Interviewer: The target is a Cupin 2 conserved barrel domain protein from Chloroflexota: MTEPQQERWFEVAPGIRRRTIAVTGRMQQILVELDQGARLPEHRHPHEQITHLISGRLRFFIEGKVREVKPGDTVALPGNMPHGVEALEASLAIDTFSPPREDMLAQDAAP

The starting antibody Fv is: VH: QVQLQQWGAGLLKPSETLSLTCAVYGGSFKGFNWSWIRQPPGKGLEWIGEIQDDGYTNYNPSLKSRVTMSVDTSKNQFSLKVSSVTAADTAVYFCARTQDDFGFAEVWGKGTTVTVSS VL: QSVLTQPPSASGTPGQRVSISCSGSSSNSGLQFVWWYQQLPGTAPKLLIFKDVMRPSGVPDRFSGSKSGTSASLAISGLRSEDEADYYCAAWDRSLDANVFGTGTKVTVL

Folding the sequences together gives this model.
């Protein structure tokens, strides 16, 4: 008998935390909580990313261009596309990655 | 724990090509970025560049014309070449793993001393 | 070229607090994170602080980071003889699309 795994949140940056909610061989979904005013500077990774905003309001910076994101909006980011984000309000989002973020999976598996 | 072991020729003549290799133990090679940093004697650290496990590279602009990095995923290794070396390339060279998207090294090799003679 | 400037040296006696500044002309925004490394004599650098203020597991809480605008600081409280080392800040420089290390600070424990 397997007990449900305890929900584990990991700090990604000041005011930003994430939790893995599903993993398959080729995809991973995480929840991301962002405090109002929290920022994640421009960065890139090889993983393709889809962000869906559940609640709040985000400002994305994609290749230096600004895009405001409201609940229900989806942002699709090809691999290695530079992007950053600022939470204009306290926000909740789902990020989907392909392939899975092996660094996050290793963190998830650590005691 | 992830560990990095590095090797390569330590004494070169001007105009030769520096070639270093770093092997990854105790952790996954896939899904991480791999970087090289150097430190001339008595001086600070200089980022050379990084390579993703799929071969995507980003190099320091001041070195880009002379630098090539590569990966060998079957051996969990990544390599650095610096062409046309001069005395200015004399340094300790470190390999490193970058776990974060922001490119900073968090696990370092022990370093390889490279001397370019005259 | 972009430079992150640090004082060349800092010193204190055991138990004191030492602070090291890091400032520069890198990118046109305050969004870039700053990292801090410790390099003990004859060894490879070790990560002390990432993303301005975060501390990796295993790094004592007497090491702390802060940032105000484009200036960052590393503080070492409860200074110990084992803290005698070189300390480097680092940041991503957007205009160069490259990491840049600070000039380095030698901390001496008196």
């Amino acid at each position: 008998m397997t007990e449900p795994q305890q929900e584990r949140w990991f700090e990604v940056a000041p005011g930003i935390r994430r939790r893995t909610i599903a993993v398959t061989g080729r995809m991973q979904q995480i929840l991301v909580e962002l405090d109002q005013g929290a920022r994640l500077p421009e960065h890139r990774h090889p993983h393709e990313q889809i962000t869906h905003l559940i609640s709040g309001r985000l400002r994305f910076f994609i290749e230096g261009k600004v895009r405001e994101v409201k609940p229900g909006d989806t942002v699709a980011l090809p691999g290695n596309m530079p992007h950053g984000v600022e939470a204009l309000e306290a926000s909740l989002a789902i990020d989907t990655f392909s392939p899975p973020r092996e660094d996050m999976l290793a963190q998830d598996a650590a005691p | 724990q992830v560990q990095l072991q590095q090797w390569g020729a330590g004494l070169l003549k001007p105009s030769e090509t520096l070639s270093l290799t770093c092997a990854v133990y105790g952790g996954s090679f896939k899904g991480f970025n791999w970087s090289w940093i150097r430190q001339p004697p008595g001086k600070g650290l200089e980022w050379i560049g990084e390579i993703q496990d799929d071969g995507y590279t980003n190099y320091n602009p001041s070195l880009k014309s002379r630098v090539t990095m590569s990966v060998d995923t079957s051996k969990n290794q990544f390599s650095l070449k610096v062409s046309s070396v001069t005395a200015a390339d004399t340094a300790v060279y470190f390999c490193a793993r970058t776990q974060d998207d922001f490119g900073f090294a968090e696990v370092w090799g022990k370093g390889t001393t490279v001397t370019v003679s005259s | 070229q972009s430079v992150l400037t640090q004082p060349p040296s800092a010193s204190g006696t055991p138990g004191q607090r030492v602070s090291i500044s890091c400032s520069g002309s890198s990118s046109n925004s305050g969004l870039q994170f700053v990292w801090w490394y410790q390099q003990l004599p004859g060894t490879a650098p070790k990560l002390l602080i990432f993303k301005d203020v975060m501390r990796p597991s295993g790094v004592p809480d007497r090491f702390s980071g802060s940032k105000s605008g484009t200036s960052a600081s590393l503080a070492i409280s409860g200074l110990r003889s084992e803290d005698e080392a070189d300390y480097y800040c680092a940041a991503w420089d957007r205009s160069l699309d490259a990491n840049v290390f600070g000039t380095g600070t030698k901390v001496t424990v008196l």

Where do they meet?

Designer: Mainly at the target's loop from Pro41 to Pro46, flanked by strand residues including Ala13 and Leu40, and by Arg101 and the acidic helix residues Glu102 and Asp103. Numbering is sequential along each chain. All structures and outcomes here are computed predictions, not measurements.

Interviewer: What does heavy G31A do?

Designer: This CDR-H1 glycine grazes target Glu102. The mutant ranks worse than the start and has no reliable pose. Perhaps the loop needs glycine's flexibility or has no room for a methyl group.

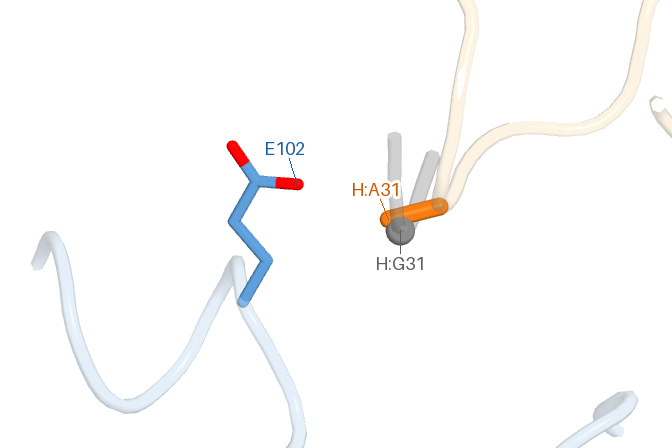
Heavy G31A beside target Glu102, with the old side chain gray, the new one orange and the target blue. Here and below, any dashes link polar atoms that lie close in one sampled model; the text counts only contacts that most of the models share.

Interviewer: And heavy F102Q?

Designer: Heavy Phe102, in CDR-H3, rests against target Leu40, Pro41 and His43. The predicted effect is negative. The mutant cannot be placed with confidence, but a polar amide is probably a poor substitute for a ring on this largely nonpolar patch.

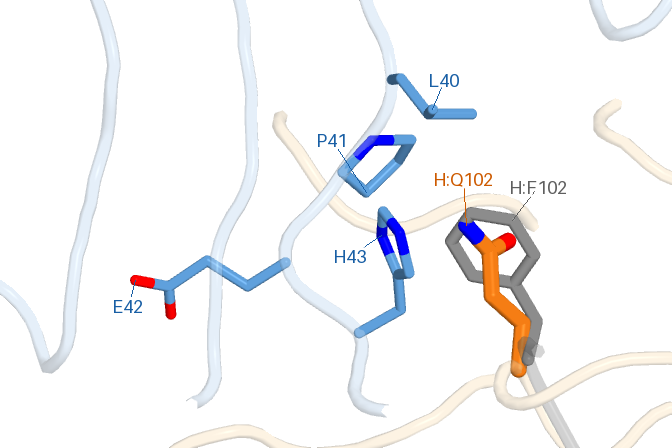
Heavy F102Q with target Leu40, Pro41, Glu42 and His43.

Interviewer: What about heavy Y56R with heavy D100V?

Designer: Heavy Tyr56, in CDR-H2, brushes target Arg44 and Asn80, while heavy Asp100, in CDR-H3, has no steady partner. This mutant ranks far better and becomes the incumbent, the design that further changes build on. The arginine packs against target Asn80 and the valine against target Pro46. Light Phe33 gains target Pro14, and heavy Asp101 loses target His45. Added packing and less negative charge near the acidic helix may both help, though neither change can take the credit alone.

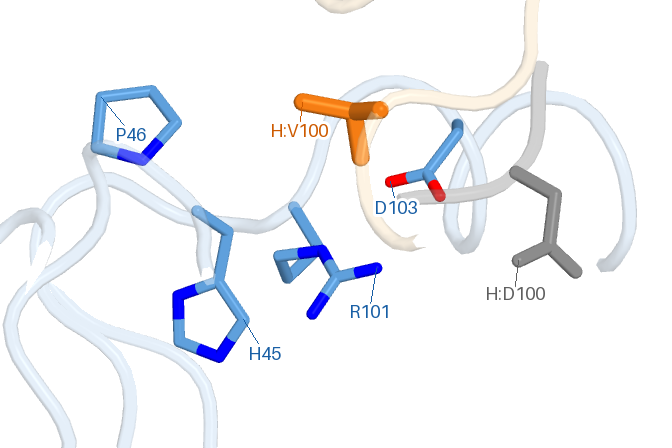
Heavy D100V near target His45, Pro46, Arg101 and Asp103, with the old binder laid onto the new pose.

Interviewer: How does light F33M fare?

Designer: That CDR-L1 ring spans target Ala13, Pro14, Leu40 and Pro41. The mutant ranks far worse than the incumbent. Of those partners, methionine keeps only Pro41, suggesting that a flexible hydrophobic chain cannot bridge the two target segments as a flat ring does.

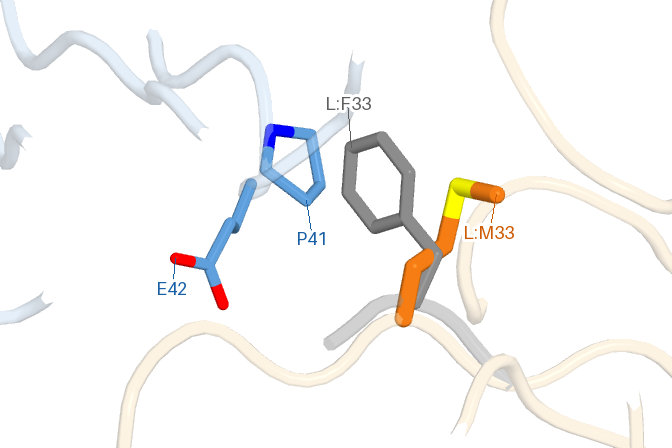
Light F33M near target Pro41 and Glu42, with the old binder superimposed on the new pose.

Interviewer: Suppose heavy K30R comes with light A98V.

Designer: Heavy Lys30, in CDR-H1, just reaches target Glu102, and light Ala98, in CDR-L3, makes no lasting contact. The pair is predicted to impair binding. Yet the arginine packs against target Glu102 and forms a salt bridge, and light Met54 gains target Pro14. The valine stays unengaged, so the contacts don't explain the result.

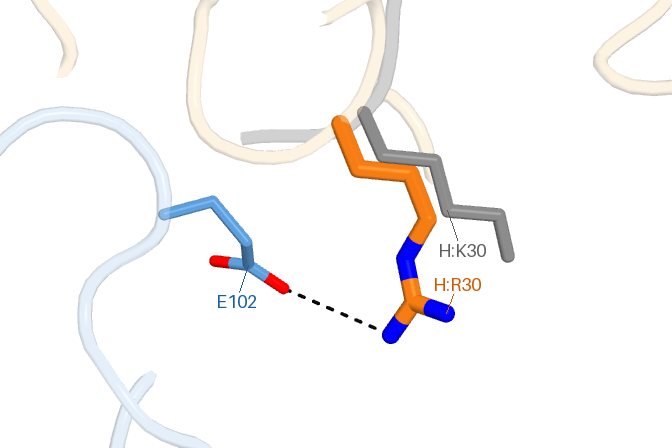
Heavy K30R beside target Glu102.

Interviewer: And heavy G31A together with light F33L?

Designer: The glycine skims target Glu102 and Asp103, and the phenylalanine covers target Ala13, Pro14, Leu40 and Pro41. The predicted effect is strongly negative, and no dependable pose emerges. Losing the ring plausibly compounds the cost already seen for the alanine.

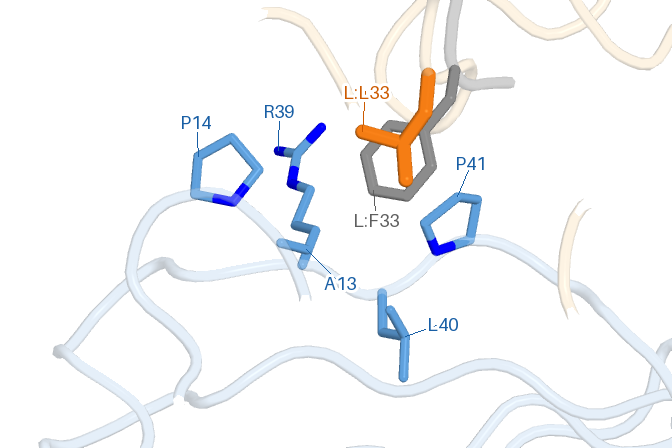
Light F33L with target Ala13, Pro14, Leu40 and Pro41.

Interviewer: What happens with light S29I?

Designer: Light Ser29 sits in CDR-L1 without a consistent target contact. The mutant ranks better and is the new incumbent. Isoleucine doesn't engage the target either, and heavy Arg56 now lies near the like-charged target Arg44, hardly an obvious benefit. The isoleucine might steady its own loop, but that is conjecture.

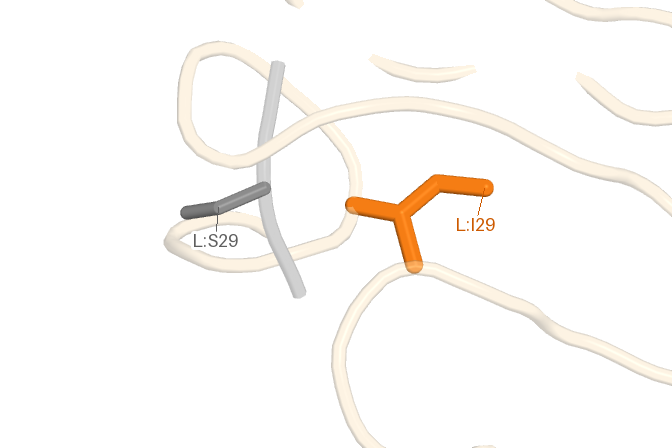
Light S29I, with the old binder laid onto the new pose and no target residue close enough to draw.

Interviewer: How about heavy V100G and light L31I?

Designer: Heavy Val100 now sits against target His45 and Pro46, while light Leu31, in CDR-L1, grazes target Pro41. This one ranks worse. The isoleucine keeps that faint contact, but the glycine merely brushes target Arg44. Heavy Asp101 does move away from the like-charged target Asp103, so lost packing or a looser CDR-H3 may outweigh that relief.

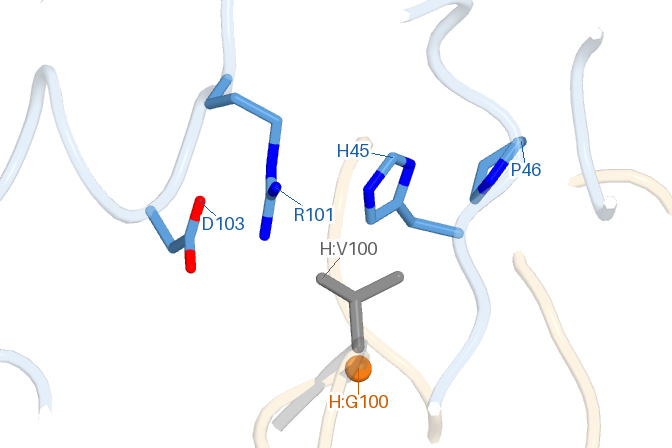
Heavy V100G with target His45, Pro46, Arg101 and Asp103.

Interviewer: What of heavy R56F plus light R94P?

Designer: Heavy Arg56 leans on target Asn80 near target Arg44, and light Arg94, in CDR-L3, forms a salt bridge with target Glu102's fellow acid Glu42, in the central target loop. The predicted effect is about neutral, so the incumbent stays. Phenylalanine keeps the asparagine contact without the repulsion, while proline gives up the salt bridge. Heavy Gln52 gains packing with target Pro46 and a hydrogen bond to target Asn80, and heavy Val100 reaches target Asp103. Gains and losses may cancel.

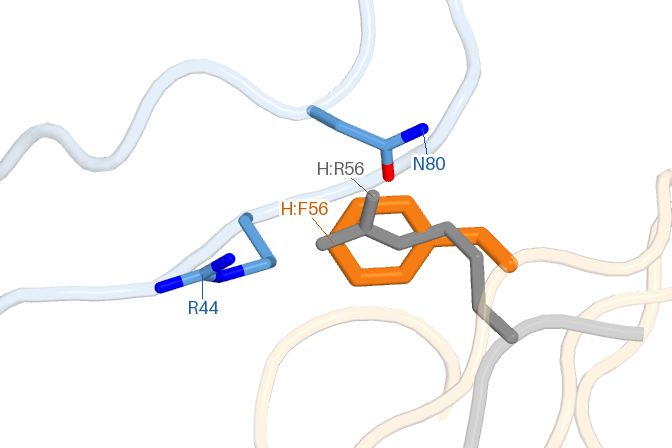
Heavy R56F beside target Arg44 and Asn80.

Interviewer: And heavy Q99D with heavy F104Y?

Designer: Neither original CDR-H3 residue holds a steady target contact. The pair is predicted to improve binding, and both changes join the incumbent. The tyrosine remains unengaged, and the aspartate lies near the like-charged target Asp103. Heavy Gln52 picks up target Pro46 as heavy Val100 leaves target His45. An indirect adjustment of the loop is possible, but the contacts give no clear reason.

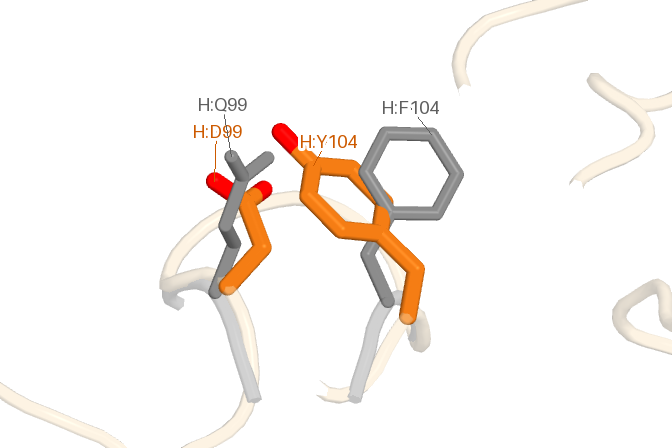
Heavy Q99D and F104Y, with no target residue close enough to draw.

Interviewer: What do heavy V100L and heavy F102M do together?

Designer: In this incumbent the valine meets target Asp103, and the phenylalanine covers target Leu40, Pro41 and His43. The mutant ranks worse. Leucine turns to target His45 and Arg101, methionine misses target Pro41, and heavy Gln52 loses target Pro46. The missing ring, the bulkier leucine or both could be responsible.

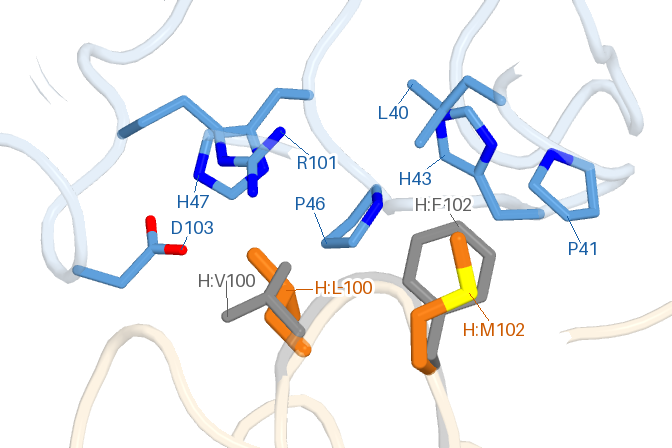
Heavy V100L and F102M with target Leu40, Pro41, His43, Pro46, Arg101 and Asp103.

Interviewer: How does heavy D101K compare?

Designer: This CDR-H3 aspartate touches target His43 and forms a salt bridge with target Arg101, though target Asp103 is also near. The change is predicted to impair binding severely. Lysine packs along target His43, His45 and Arg101, but puts a positive charge beside that arginine. Turning attraction into repulsion likely costs more than the packing returns.

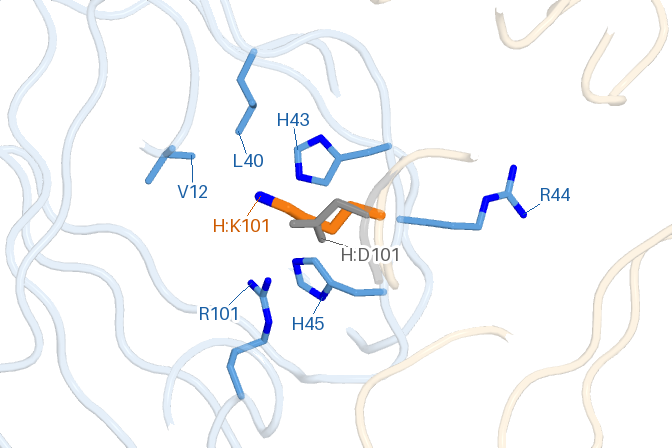
Heavy D101K with target His43, Arg44, His45 and Arg101.

Interviewer: And light F33V with light V53I?

Designer: Light Phe33 bridges target Ala13, Pro14, Leu40 and Pro41, and light Val53, in CDR-L2, also meets target Pro14. The predicted effect is negative. Isoleucine preserves its position's contact, but the new valine reaches only target Pro41. Heavy Asp99 is no longer close to target Asp103. Reduced coverage of the nonpolar patch is the likely cost.

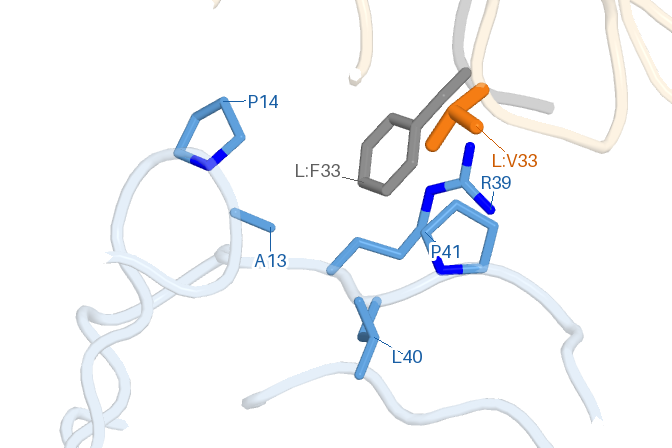
Light F33V with target Ala13, Pro14, Leu40 and Pro41.

Interviewer: What about heavy K30R paired with light K51Y?

Designer: Heavy Lys30 skims target Glu102. Light Lys51, in CDR-L2, lies along target Val12 and Ala13 and hydrogen-bonds to that valine's backbone. The mutant ranks worse. The arginine only grazes target Glu102, while the tyrosine adds target Pro14 but drops the hydrogen bond. That bond may matter more than extra packing, although heavy K30R could share the blame.

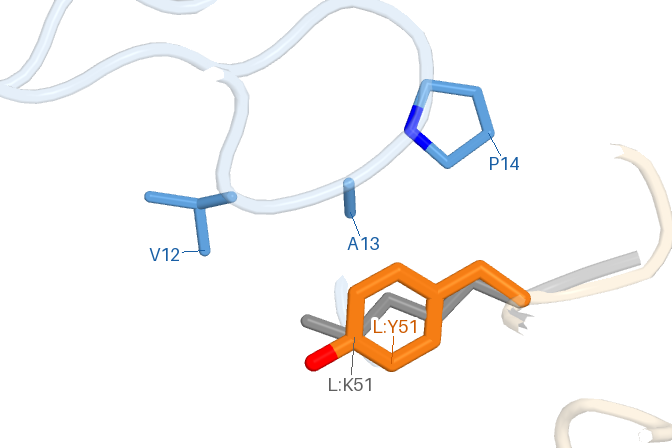
Light K51Y with target Val12, Ala13 and Pro14.

Interviewer: And light F33Y with light D52R?

Designer: The phenylalanine occupies the same nonpolar patch, and light Asp52, in CDR-L2, has no regular target partner. These changes are predicted to impair binding. Tyrosine keeps target Leu40 and Pro41 and hydrogen-bonds to the backbone of target Arg39, but leaves target Ala13 and Pro14. The light Leu31 backbone also bonds to target Arg39, and the new arginine brushes target Pro14. The polar gains apparently fail to repay the lost packing, though the two changes can't be separated.

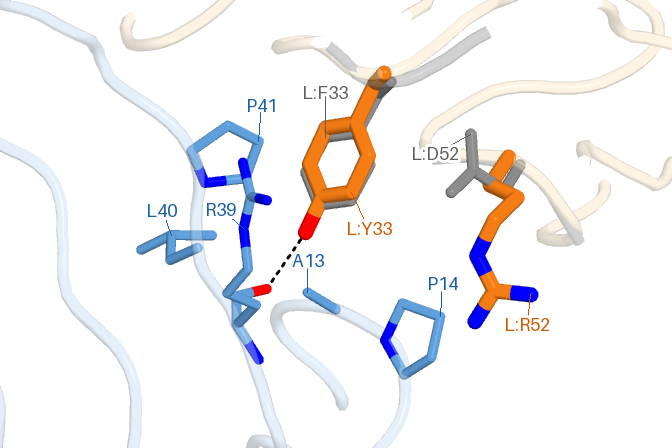
Light F33Y and D52R with target Ala13, Pro14, Arg39, Leu40 and Pro41.

Interviewer: Which design is best overall?

Designer: The one carrying heavy Y56R, Q99D, D100V and F104Y with light S29I, which ranks far better than the start: VH: QVQLQQWGAGLLKPSETLSLTCAVYGGSFKGFNWSWIRQPPGKGLEWIGEIQDDGRTNYNPSLKSRVTMSVDTSKNQFSLKVSSVTAADTAVYFCARTDVDFGYAEVWGKGTTVTVSS VL: QSVLTQPPSASGTPGQRVSISCSGSSSNIGLQFVWWYQQLPGTAPKLLIFKDVMRPSGVPDRFSGSKSGTSASLAISGLRSEDEADYYCAAWDRSLDANVFGTGTKVTVL

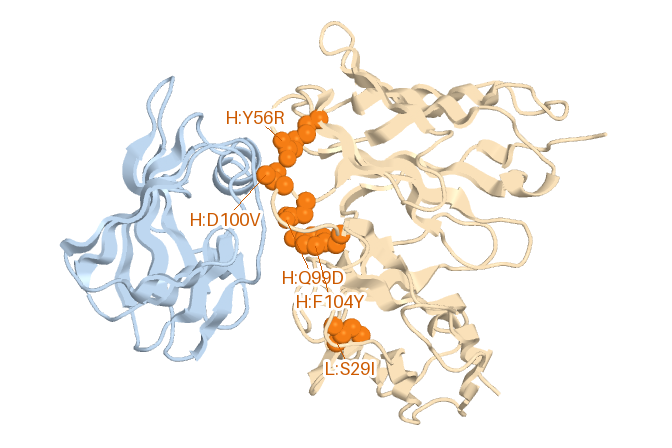
The whole final complex, with the target pale blue, the binder pale orange and side chains that differ from the start as orange spheres.

Interviewer: So what does this target want from a binder?

Designer: The predictions favor phenylalanine at light 33, spanning target Ala13, Pro14, Leu40 and Pro41, and at heavy 102, covering target Leu40, Pro41 and His43. They favor an acid at heavy 101 facing target Arg101. Less certainly, since the evidence comes from paired changes, they favor a compact hydrophobic residue at heavy 100 and a lysine at light 51 that bonds to the target's Val12 backbone. Arginine or phenylalanine at heavy 56 can pack against target Asn80.

With little or no direct contact, glycine at heavy 31, isoleucine at light 29 and the heavy Asp99 and Tyr104 pair are also preferred, possibly for loop shape. The predictions argue against a positive charge at heavy 101, against replacing either phenylalanine with a nonaromatic side chain, and against assuming that an added salt bridge or hydrogen bond makes a better design.